# Supplementary Note: Heavy- and Light-Chain Edits in an Antibody Fv Against an *Acaulospora morrowiae* Protein

Asp80 of the target was the most distinctive residue of the site: an acidic side chain in a largely greasy helical stretch, approached by several residues of one antibody loop. The target was 16732_t:CDS:1 from the fungus *Acaulospora morrowiae*, and the sequence shown may be one domain of it.

Target: MTSTFLGNLSQDLINLFENNDEYNVIIEIGEGTIKQSYKAHTIILRYRCPYLYNELKHIGCNDGDIKVINKPKVLVKVFDIIISLAYT

The binder was an antibody Fv, numbered sequentially along each chain rather than by an antibody scheme.

Starting design: VH: QVQLVQSGGEVKKPGASVKVSCKASGYTFDDYIHSWVRQAPGQGLEWMGWIIDLIGYINYEQKFQGRVTMTTDTSTGTAYMELRSLTSDDTAVYYCARSDLPSFTRRVRYAMDVWGQGTTVTVSS VL: DIQLTQSPDSLAVSLGERATINCKSSQSLYDSHYKINLLAWYQQKPGQPPKLLIYWADTRFSGVPDRFSGSGSGTDFTLTISSLQAEDVAVYYCQQYANNLWTFGGGTKVDIK

Predicted complex (target, then binder):
């Protein structure tokens, strides 16, 4: 396989998931008046954000087979950058 | 006025290091990515990497990994690029540039909208 | 690693005529969530830093004359100068930001015929 082939496949998968299709985790960031909810995918987090994925291993799902993480002490401005980089 | 002002040109011997500065003014330094781009004489533009000061995140182009160090001084709004183990192939004009921060919830331009004037680094034996 | 190939390497165009520059990407630059292409165009005149012309493949940056337009999607992109002016003599670069490792095309030199 060439680096061009692998690069195309990786980009296709990232684009597929960026549409919030088939998400399986919800990440609630912030508290008070500055809050944001993020829909995400464990397969992306596994390869691009190991810290969150390692935490996810120990969390059960809600009724919709979705894991929920709450991070009230994390700033939305900061997390918005971090999650964006994981999906780029 | 929004601008990036770079340090003056330098002449170096092979094996030496160079550190170029890029002072931002007219905007909040932590609201942007700062990139370094170089251009050898008669050649195209070559992206070297970028830094996001707000989160301490740095991304280097693999060619420069191990030879380049990008740092910031938030209090002065200044970005720095240090390139080590210089060879004649490192003779180039070095530019800094800014881009909007990434966002997962908003469309972002990402394109480099403000550039420094460039710093000429000449490596000669 | 996303490679960008520009063509032609250089072109000469009569004053007032159309100049067309192509940029081909090794991977799709389309972001289906925001329905935008993550490609920019820059103009560089001798002795000057690059200047942003187009972002999102087709959107003119503030202050850029209407004669500059960008088009294309996915892997194939075009910068068009509809009526070349003397001040448009420069080298033009495409650049992708679809991932965290940004790359430039090789450049296209535009001259007056």
């Amino acid at each position: 396989m060439t680096s061009t082939f692998l690069g195309n496949l990786s980009q296709d998968l990232i684009n597929l998931f960026e549409n919030n299709d088939e998400y399986n985790v919800i990440i609630e960031i912030g508290e008070g008046t500055i809050k944001q909810s993020y829909k995400a995918h464990t397969i992306i987090l596994r390869y691009r954000c190991p810290y969150l994925y390692n935490e996810l291993k120990h969390i059960g799902c809600n009724d919709g087979d979705i894991k929920v993480i709450n991070k009230p002490k994390v700033l939305v401005k900061v997390f918005d950058i971090i999650i964006s980089l994981a999906y780029t | 006025q929004v601008q990036l002002v770079q340090s003056g040109g330098e002449v170096k011997k092979p094996g030496a290091s160079v550190k170029v500065s890029c002072k931002a003014s007219g905007y909040t330094f932590d609201d942007y990515i700062h990139s370094w781009v170089r251009q050898a004489p008669g050649q195209g533009l070559e992206w070297m990497g970028w830094i996001i000061d707000l989160i301490g995140y740095i991304n280097y182009e693999q060619k420069f990994q191990g030879r380049v160090t990008m740092t910031t001084d938030t209090s002065t709004g200044t970005a720095y690029m240090e390139l080590r183990s210089l060879t004649s192939d490192d003779t180039a004009v070095y530019y800094c540039a800014r881009s909007d921060l990434p966002s997962f919830t908003r469309r972002v331009r990402y394109a480099m909208d403000v550039w420094g004037q460039g710093t000429t680094v000449t490596v000669s034996s | 690693d996303i490679q960008l190939t520009q063509s032609p390497d250089s072109l000469a165009v009569s004053l007032g005529e159309r100049a067309t520059i192509n940029c081909k990407s090794s991977q799709s630059l389309y972001d289906s969530h925001y329905k935008i292409n993550l490609l920019a165009w820059y103009q560089q005149k001798p002795g000057q830093p690059p200047k942003l012309l187009i972002y999102w493949a087709d959107t003119r940056f503030s202050g850029v004359p209407d004669r500059f337009s960008g088009s294309g999607s996915g892997t194939d992109f075009t910068l068009t100068i509809s009526s070349l002016q003397a001040e448009d003599v420069a080298v033009y670069y495409c650049q992708q930001y679809a991932n965290n490792l940004w790359t430039f095309g090789g450049g296209t030199k535009v001259d007056i015929k």

In the starting model, heavy Ser103 hydrogen-bonded to Asp80 and heavy Arg106 formed a salt bridge with it. Heavy Phe104 lay among Tyr38, Ile83, Ser84 and Tyr87 of the target. CDR-H2 covered Val78, Ile81 and Leu85, while heavy Asp31 paired with Lys77. The light chain lined Asn15, Glu18 and Asn19 through CDR-L1, and reached Leu85 and Thr88 through CDR-L3.

All structures were modelled, and every effect on binding reported here was computed from them, not measured. Each design was compared with the parent, the best design up to that point.

## 1. Heavy I52Q with heavy L54V

Affinity after heavy I52Q and heavy L54V, both in CDR-H2, was predicted to stand far below that of the parent, which was kept. Ile52 had made slight contact with Ile81 and Leu85 of the target, and Leu54 had packed on Lys77. The new model was too uncertain to show what replaced these contacts. Polar Gln probably suited the apolar Ile81 and Leu85 poorly, although the pair was not separated.

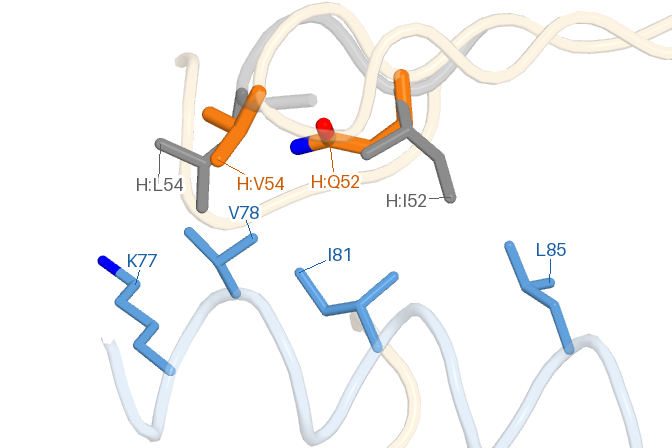
Heavy I52Q and L54V laid onto the parent's pose, with the old side chains gray, the new ones orange and target residues Lys77, Val78, Ile81 and Leu85 blue. The close-ups each come from a single predicted structure, whose polar contacts are dashed; the text follows the consensus of the predictions, so the two can differ.

## 2. Heavy S103G with heavy T105D

With heavy S103G and heavy T105D introduced into CDR-H3, the predicted affinity of the binder for the target fell by a large margin, and the parent stayed in place. Ser103 had hydrogen-bonded to Asp80 and, through its backbone, to Ser84; Thr105 had packed on Gln36 and Tyr38. No reliable placement was obtained for the variant. Gly had no side chain with which to hold Asp80, and the new Asp may have added repulsion near that acid.

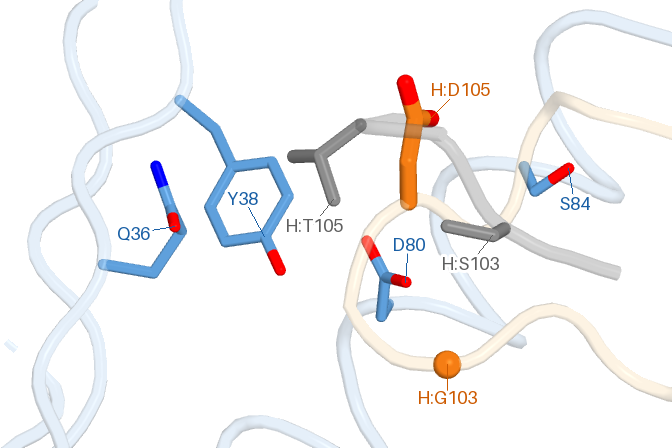
Heavy S103G and T105D laid onto the parent's pose, near target residues Gln36, Tyr38, Asp80 and Ser84.

## 3. Heavy I52F with light A98N

Outcome of heavy I52F (CDR-H2) with light A98N (CDR-L3): a complex predicted to be strongly destabilized, so neither edit was carried forward. In the parent both positions were peripheral, Ile52 grazing Ile81 and Leu85 and light Ala98 grazing Thr88. The model gave no trustworthy view of the new contacts. The larger Phe may have been hard to fit beside the target helix, but the light-chain edit could also have contributed.

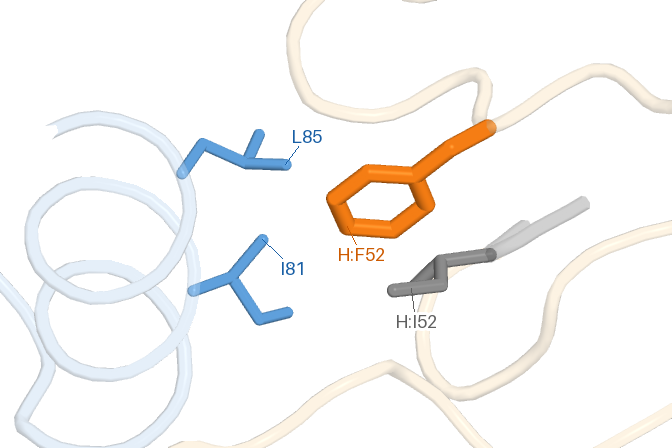
Heavy I52F beside target residues Ile81 and Leu85.

## 4. Heavy Y57F with light S32L

The effect of heavy Y57F (CDR-H2) and light S32L (CDR-L1) on binding was predicted to be neutral, and the parent was retained. Phe57 packed on Leu85 as Tyr57 had. Light Ser32 had hydrogen-bonded to Asn19 and to the backbone of Asn15; Leu32 instead packed on Asn15 and Leu16. Heavy Ile55 also lost its packing on Val78. Apolar contact at light 32 may have made up for the lost hydrogen bonds.

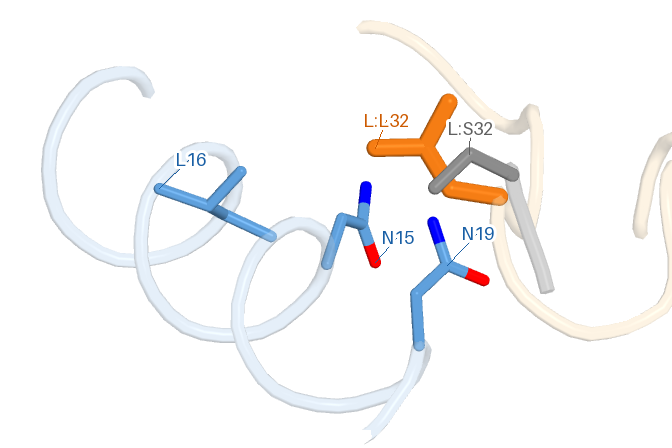
Light S32L beside target residues Asn15, Leu16 and Asn19.

## 5. Light S32L with light H33Y

Light S32L and light H33Y, neighbors in CDR-L1, were predicted to render the binder neither more nor less potent at binding the target; the parent did not change. Leu32 again gave up the hydrogen bonds of Ser32 and packed on Asn15. His33 had packed on Glu18 and hydrogen-bonded to that residue's backbone, while its own backbone had bonded to Asn19. Tyr33 packed on both Glu18 and Asn19, so retained aromatic contact may have offset the lost polar ones.

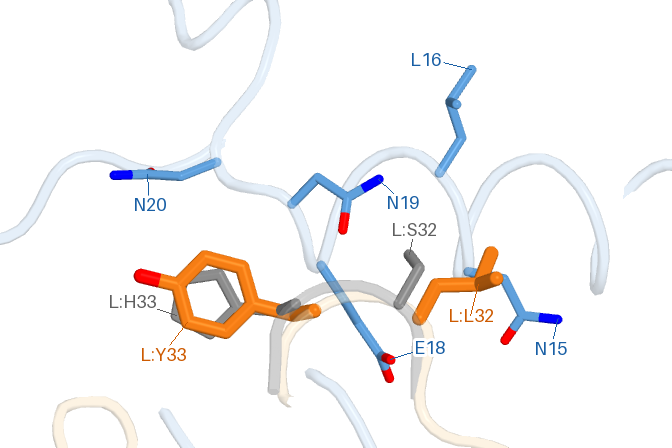
Light S32L and H33Y near target residues Asn15, Leu16, Glu18, Asn19 and Asn20.

## 6. Light S32L with light N99R

Log entry for light S32L (CDR-L1) with light N99R (CDR-L3): binder likely on par with the parent, which was kept. Leu32 packed on Asn15 without the earlier hydrogen bonds. Asn99 had only brushed Thr88, whereas Arg99 hydrogen-bonded to Gln11 and to the backbone of Gly7, and packed on Gln11. These new polar contacts brought no predicted net gain, perhaps because they only balanced those lost at light 32.

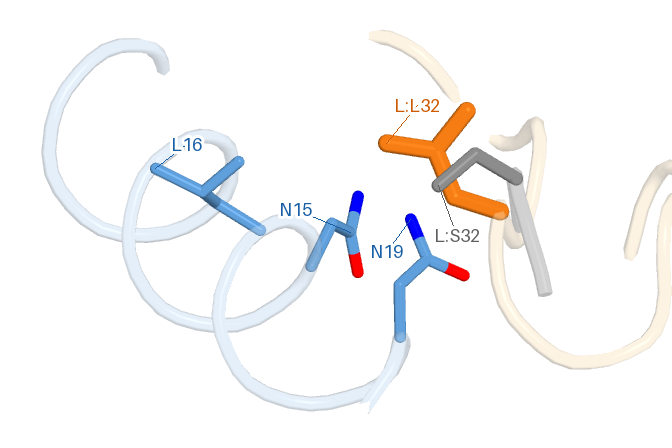
Light S32L beside target residues Asn15, Leu16 and Asn19.

## 7. Heavy I55L with heavy P102M

Affinity after heavy I55L (CDR-H2) and heavy P102M (CDR-H3) was predicted to stand far below that of the parent, and both edits were dropped. Ile55 had packed on Val78 and Ile81, and Pro102 on Ile81 and Leu85. The replacements were also apolar, so loss of greasy character did not account for the result. With the variant's pose unresolved, a change of side-chain shape against the helix remained only a possible reason.

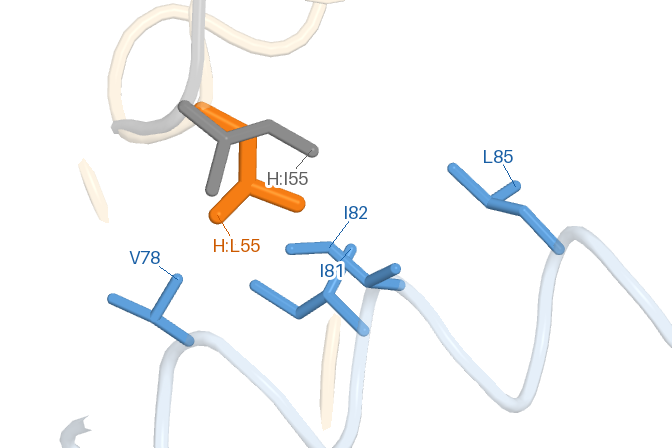
Heavy I55L laid onto the parent's pose, near target residues Val78, Ile81, Ile82 and Leu85.

## 8. Light D31S with light H33F

With light D31S and light H33F introduced into CDR-L1, the predicted affinity of the binder for the target held steady, and the parent remained. Asp31 had sat close to Glu18, a residue of the same charge; Ser31 made only slight contact there. Phe33 still packed on Glu18 but lost the hydrogen bonds seen with His33. Relief of charge repulsion may have paid for those losses.

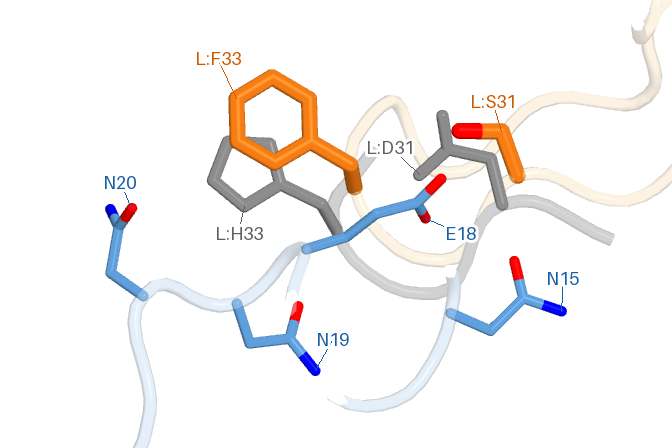
Light D31S and H33F near target residues Asn15, Glu18, Asn19 and Asn20.

## 9. Heavy S103Y with light N100Y

Outcome of heavy S103Y (CDR-H3) with light N100Y (CDR-L3): a complex predicted to be destabilized, and the parent was kept. Ser103 had bonded to Asp80 through its side chain and to Ser84 through its backbone. Light Asn100 had hydrogen-bonded to the backbone of Leu85 and packed on Thr88. The variant could not be positioned reliably. Two much larger side chains may have crowded sites filled by small ones, with no way to divide the effect between them.

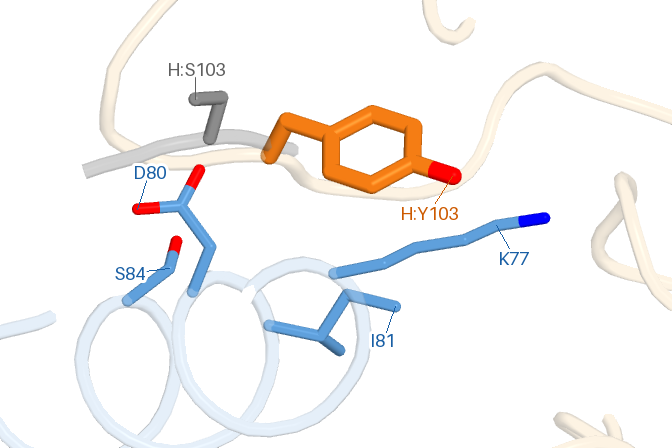
Heavy S103Y near target residues Lys77, Asp80, Ile81 and Ser84.

## 10. Heavy D31E with heavy F104Q

The effect of heavy D31E (CDR-H1) and heavy F104Q (CDR-H3) on binding was predicted to be strongly negative, and the parent stood. Asp31 had formed a salt bridge with Lys77. Phe104 had packed on Tyr38, Ile83, Ser84 and Tyr87, with its backbone bonded to Asp80. The variant's contacts could not be read with confidence. Because Glu preserved the negative charge, the loss of a large apolar side chain at 104 was the more plausible cause, though untested alone.

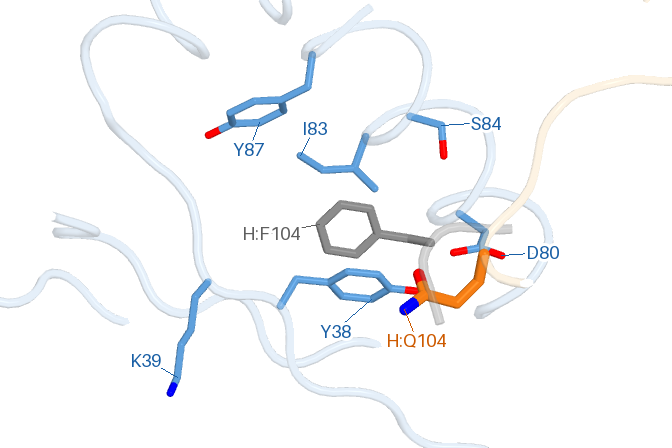
Heavy F104Q near target residues Tyr38, Lys39, Asp80, Ile83, Ser84 and Tyr87.

## 11. Light S28P with light N99D

Light S28P (CDR-L1) and light N99D (CDR-L3) were predicted to render the binder neither more nor less potent at binding the target, so the parent was unchanged. Both positions lay at the margin. Residue 28 made faint contact with Asn8 and Gln11 before and after the edit, as residue 99 did with Thr88. With so little touching the target, small effects were to be expected.

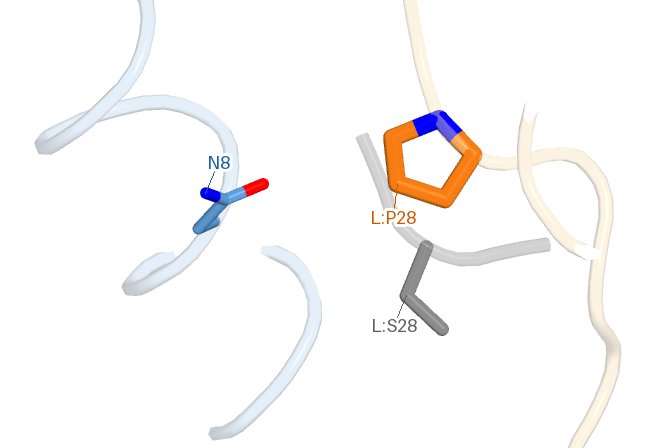
Light S28P beside target residue Asn8.

## 12. Heavy I55V with heavy L101H

Log entry for heavy I55V (CDR-H2) with heavy L101H (CDR-H3): binder likely on par with the parent, which was retained. Val55 kept its packing on Ile81 but lost that on Val78, and His101 packed on Ile81 as Leu101 had. Heavy Ile52 gained packing on Ile81, while heavy Trp50 and light Gln27 lost theirs on Leu85 and Gly7. The continued contact with Ile81 may explain the small net change.

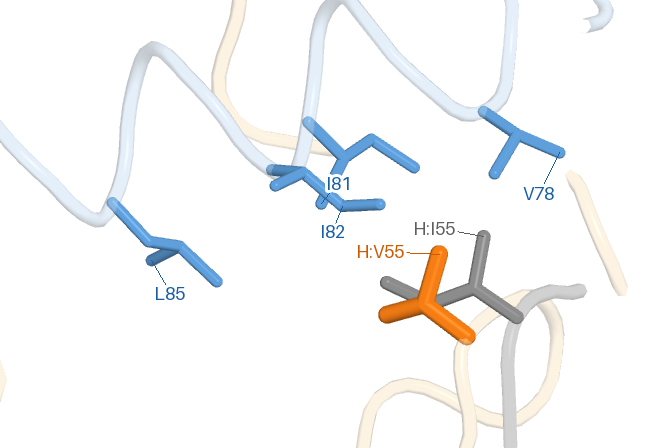
Heavy I55V near target residues Val78, Ile81, Ile82 and Leu85.

## 13. Heavy Y57S with heavy S99G

Affinity after heavy Y57S (CDR-H2) and heavy S99G (CDR-H3) was predicted to stand above that of the parent, and this design became the new parent. Tyr57 had packed on Leu85, which Ser57 scarcely reached. Residue 99 had no steady contact with the target in either form. The contacts therefore did not explain the gain, and neither edit could be credited alone.

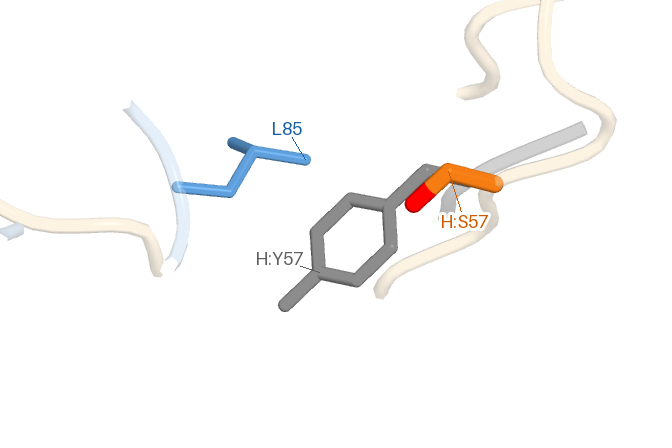
Heavy Y57S beside target residue Leu85.

## 14. Heavy I52H with heavy L54G

With heavy I52H and heavy L54G introduced into CDR-H2, the predicted affinity of the binder for the target fell by a large margin, and the parent from design 13 was kept. There, Ile52 had packed on Ile81 and Leu54 on Lys77. The variant's own pose was unreliable. Loss of apolar surface at both positions was a likely cause, Gly offering no side chain at all.

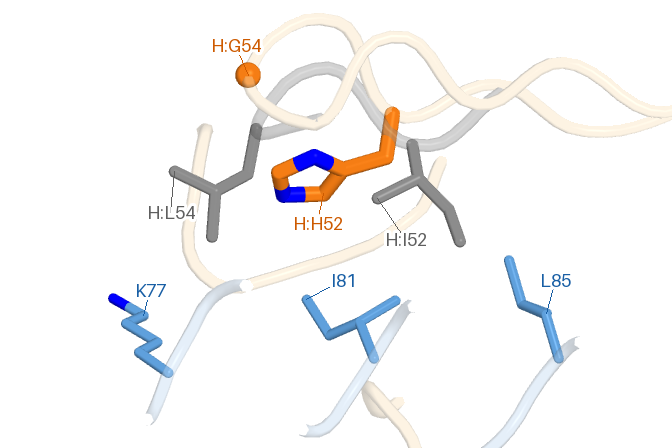
Heavy I52H and L54G laid onto the parent's pose, near target residues Lys77, Ile81 and Leu85.

## 15. Heavy D31A with heavy L54G

Outcome of heavy D31A (CDR-H1) with heavy L54G (CDR-H2): a complex predicted to be strongly destabilized, and the parent was unchanged. Both positions had met Lys77, Asp31 through a salt bridge and Leu54 through packing. Although the new pose was uncertain, Ala could not supply the charge, nor Gly the side-chain contact. Loss of both partners of Lys77 probably contributed, in unknown proportions.

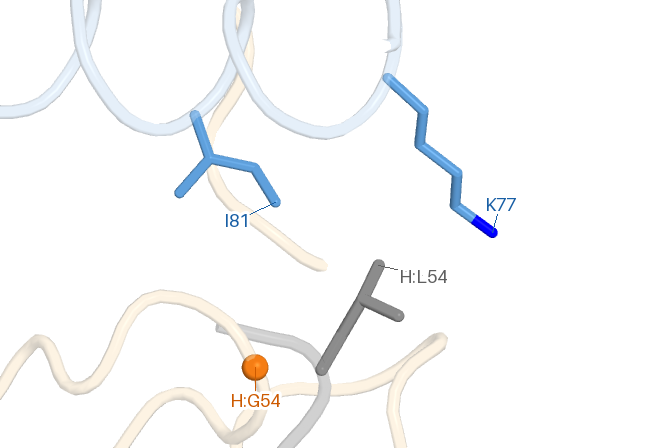
Heavy L54G near target residues Lys77 and Ile81.

## 16. Heavy I55V with heavy F104L

The effect of heavy I55V (CDR-H2) and heavy F104L (CDR-H3) on binding was predicted to be positive, and the design became the parent. Val55 packed on Val78 and Ile81, as Ile55 had. Leu104 exchanged the neighborhood of Phe104 for Ile14, Phe17, Glu18, Ser84 and Thr88, and its backbone bonded to Ser84 instead of Asp80. Heavy Thr105 gained packing on Phe17, and light Tyr34 on Glu18. Heavy Pro102 lost Ile81, Thr105 lost Gln36, and the Ser103 backbone lost its bond to Ser84. The new apolar contacts around Leu104 may have driven the gain, but the edits were not separated.

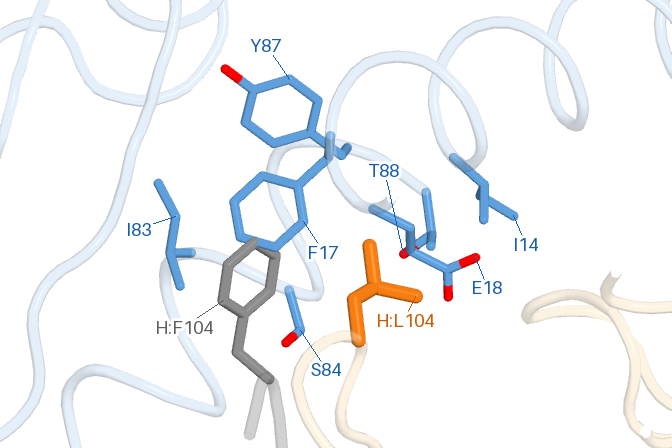
Heavy F104L near target residues Ile14, Phe17, Glu18, Ile83, Ser84, Tyr87 and Thr88.

## 17. Heavy L54Y with heavy S103T

Heavy L54Y (CDR-H2) and heavy S103T (CDR-H3) were predicted to render the binder far less potent at binding the target, and the parent from design 16 was kept. Tyr54 packed on Lys77 and Val78, just as Leu54 had. Thr103, however, lost the hydrogen bond to Asp80 and only skimmed Asp80 and Ser84. Val55 also lost Val78, while Thr105 gained packing on Asp80 and light Asn100 a hydrogen bond to the backbone of Thr88. The lost bond to Asp80 was a plausible cause, but hardly a full account of so large a drop.

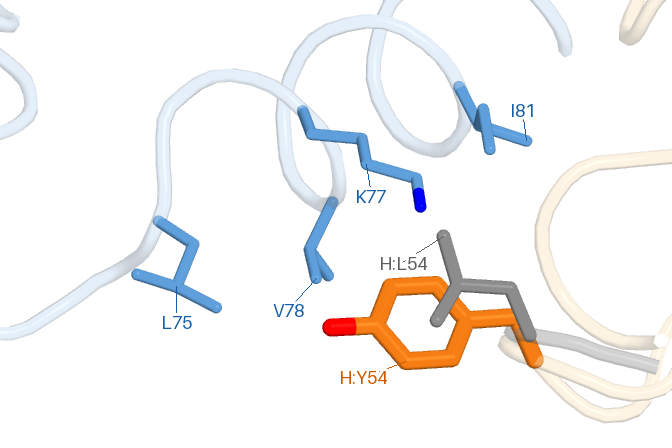
Heavy L54Y near target residues Leu75, Lys77, Val78 and Ile81.

## 18. Heavy V55F with light Q27Y

Log entry for heavy V55F (CDR-H2) with light Q27Y (CDR-L1): binder likely much looser than the parent, which was kept. Val55 had packed on Val78 and Ile81; Phe55 shifted to Ile81, Ile82 and Leu85. Light Tyr27 packed on Thr4 and Asn8, where Gln27 had made only light contact. Heavy Thr105 gained packing on Asp80, but heavy Ile52 lost Ile81. The bulk of Phe may have disturbed the fit of CDR-H2, although light Q27Y was not tested apart.

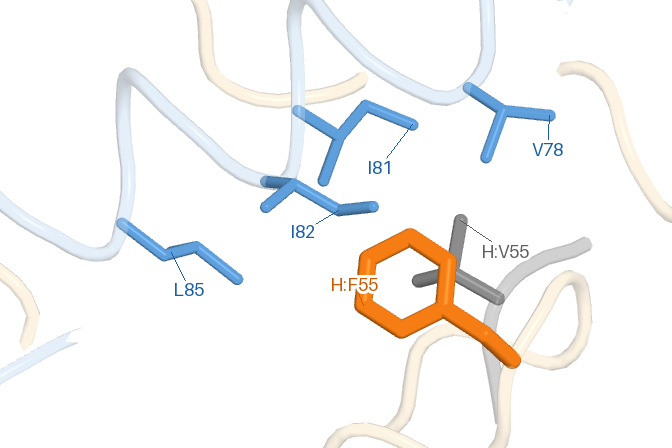
Heavy V55F near target residues Val78, Ile81, Ile82 and Leu85.

## Best design and what the target wanted

The best design was that of trial 16, carrying heavy I55V, Y57S, S99G and F104L. Its predicted affinity stood far above that of the starting design, and its modelled interface was confident.

Final design: VH: QVQLVQSGGEVKKPGASVKVSCKASGYTFDDYIHSWVRQAPGQGLEWMGWIIDLVGSINYEQKFQGRVTMTTDTSTGTAYMELRSLTSDDTAVYYCARGDLPSLTRRVRYAMDVWGQGTTVTVSS VL: DIQLTQSPDSLAVSLGERATINCKSSQSLYDSHYKINLLAWYQQKPGQPPKLLIYWADTRFSGVPDRFSGSGSGTDFTLTISSLQAEDVAVYYCQQYANNLWTFGGGTKVDIK

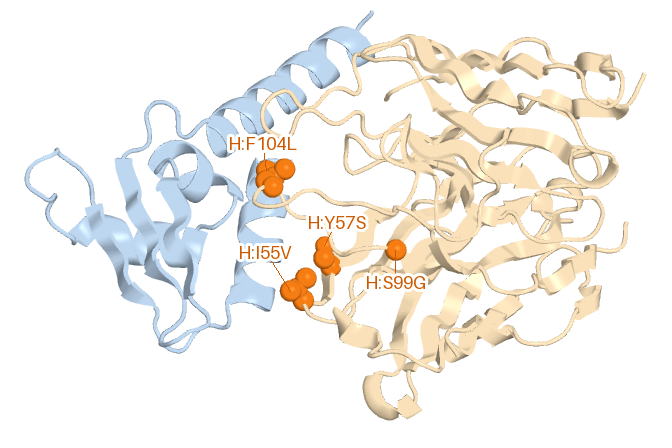
The whole final complex, with the target pale blue, the binder pale orange and the side chains that differ from the start shown as orange spheres.

The predictions favored a heavy-chain-centered interface. In CDR-H2, they favored apolar side chains at 52 and 54, facing Ile81 and the Lys77–Val78 edge: every replacement tried there came in a pair that scored far worse, even when Tyr54 kept its contacts. At 55, Val was compatible with both an unchanged and an improved result, whereas Leu and Phe appeared only in much weaker pairs. Contact between residue 57 and Leu85 seemed dispensable.

Heavy Asp31 was best left to pair with Lys77, since pairs carrying Glu or Ala both fell sharply. At 103, a small side chain able to hydrogen-bond to Asp80 was favored; Gly, Tyr and Thr all accompanied losses. Position 104 called for an apolar side chain, with Leu in the best design and polar Gln in a poor one.

The light chain was more forgiving. Light 28, 31, 32, 33 and 99 accepted the changes tried with little predicted effect, provided heavy-chain contacts stayed largely intact. Light Asn100 was worth keeping for its contact with Thr88, though its only replacement was tested together with heavy S103Y. The main things to avoid were polar or missing side chains against Ile81, added bulk at heavy 55 or 103, and loss of the partners of Lys77 and Asp80. Because most edits came in pairs, these lessons remain provisional.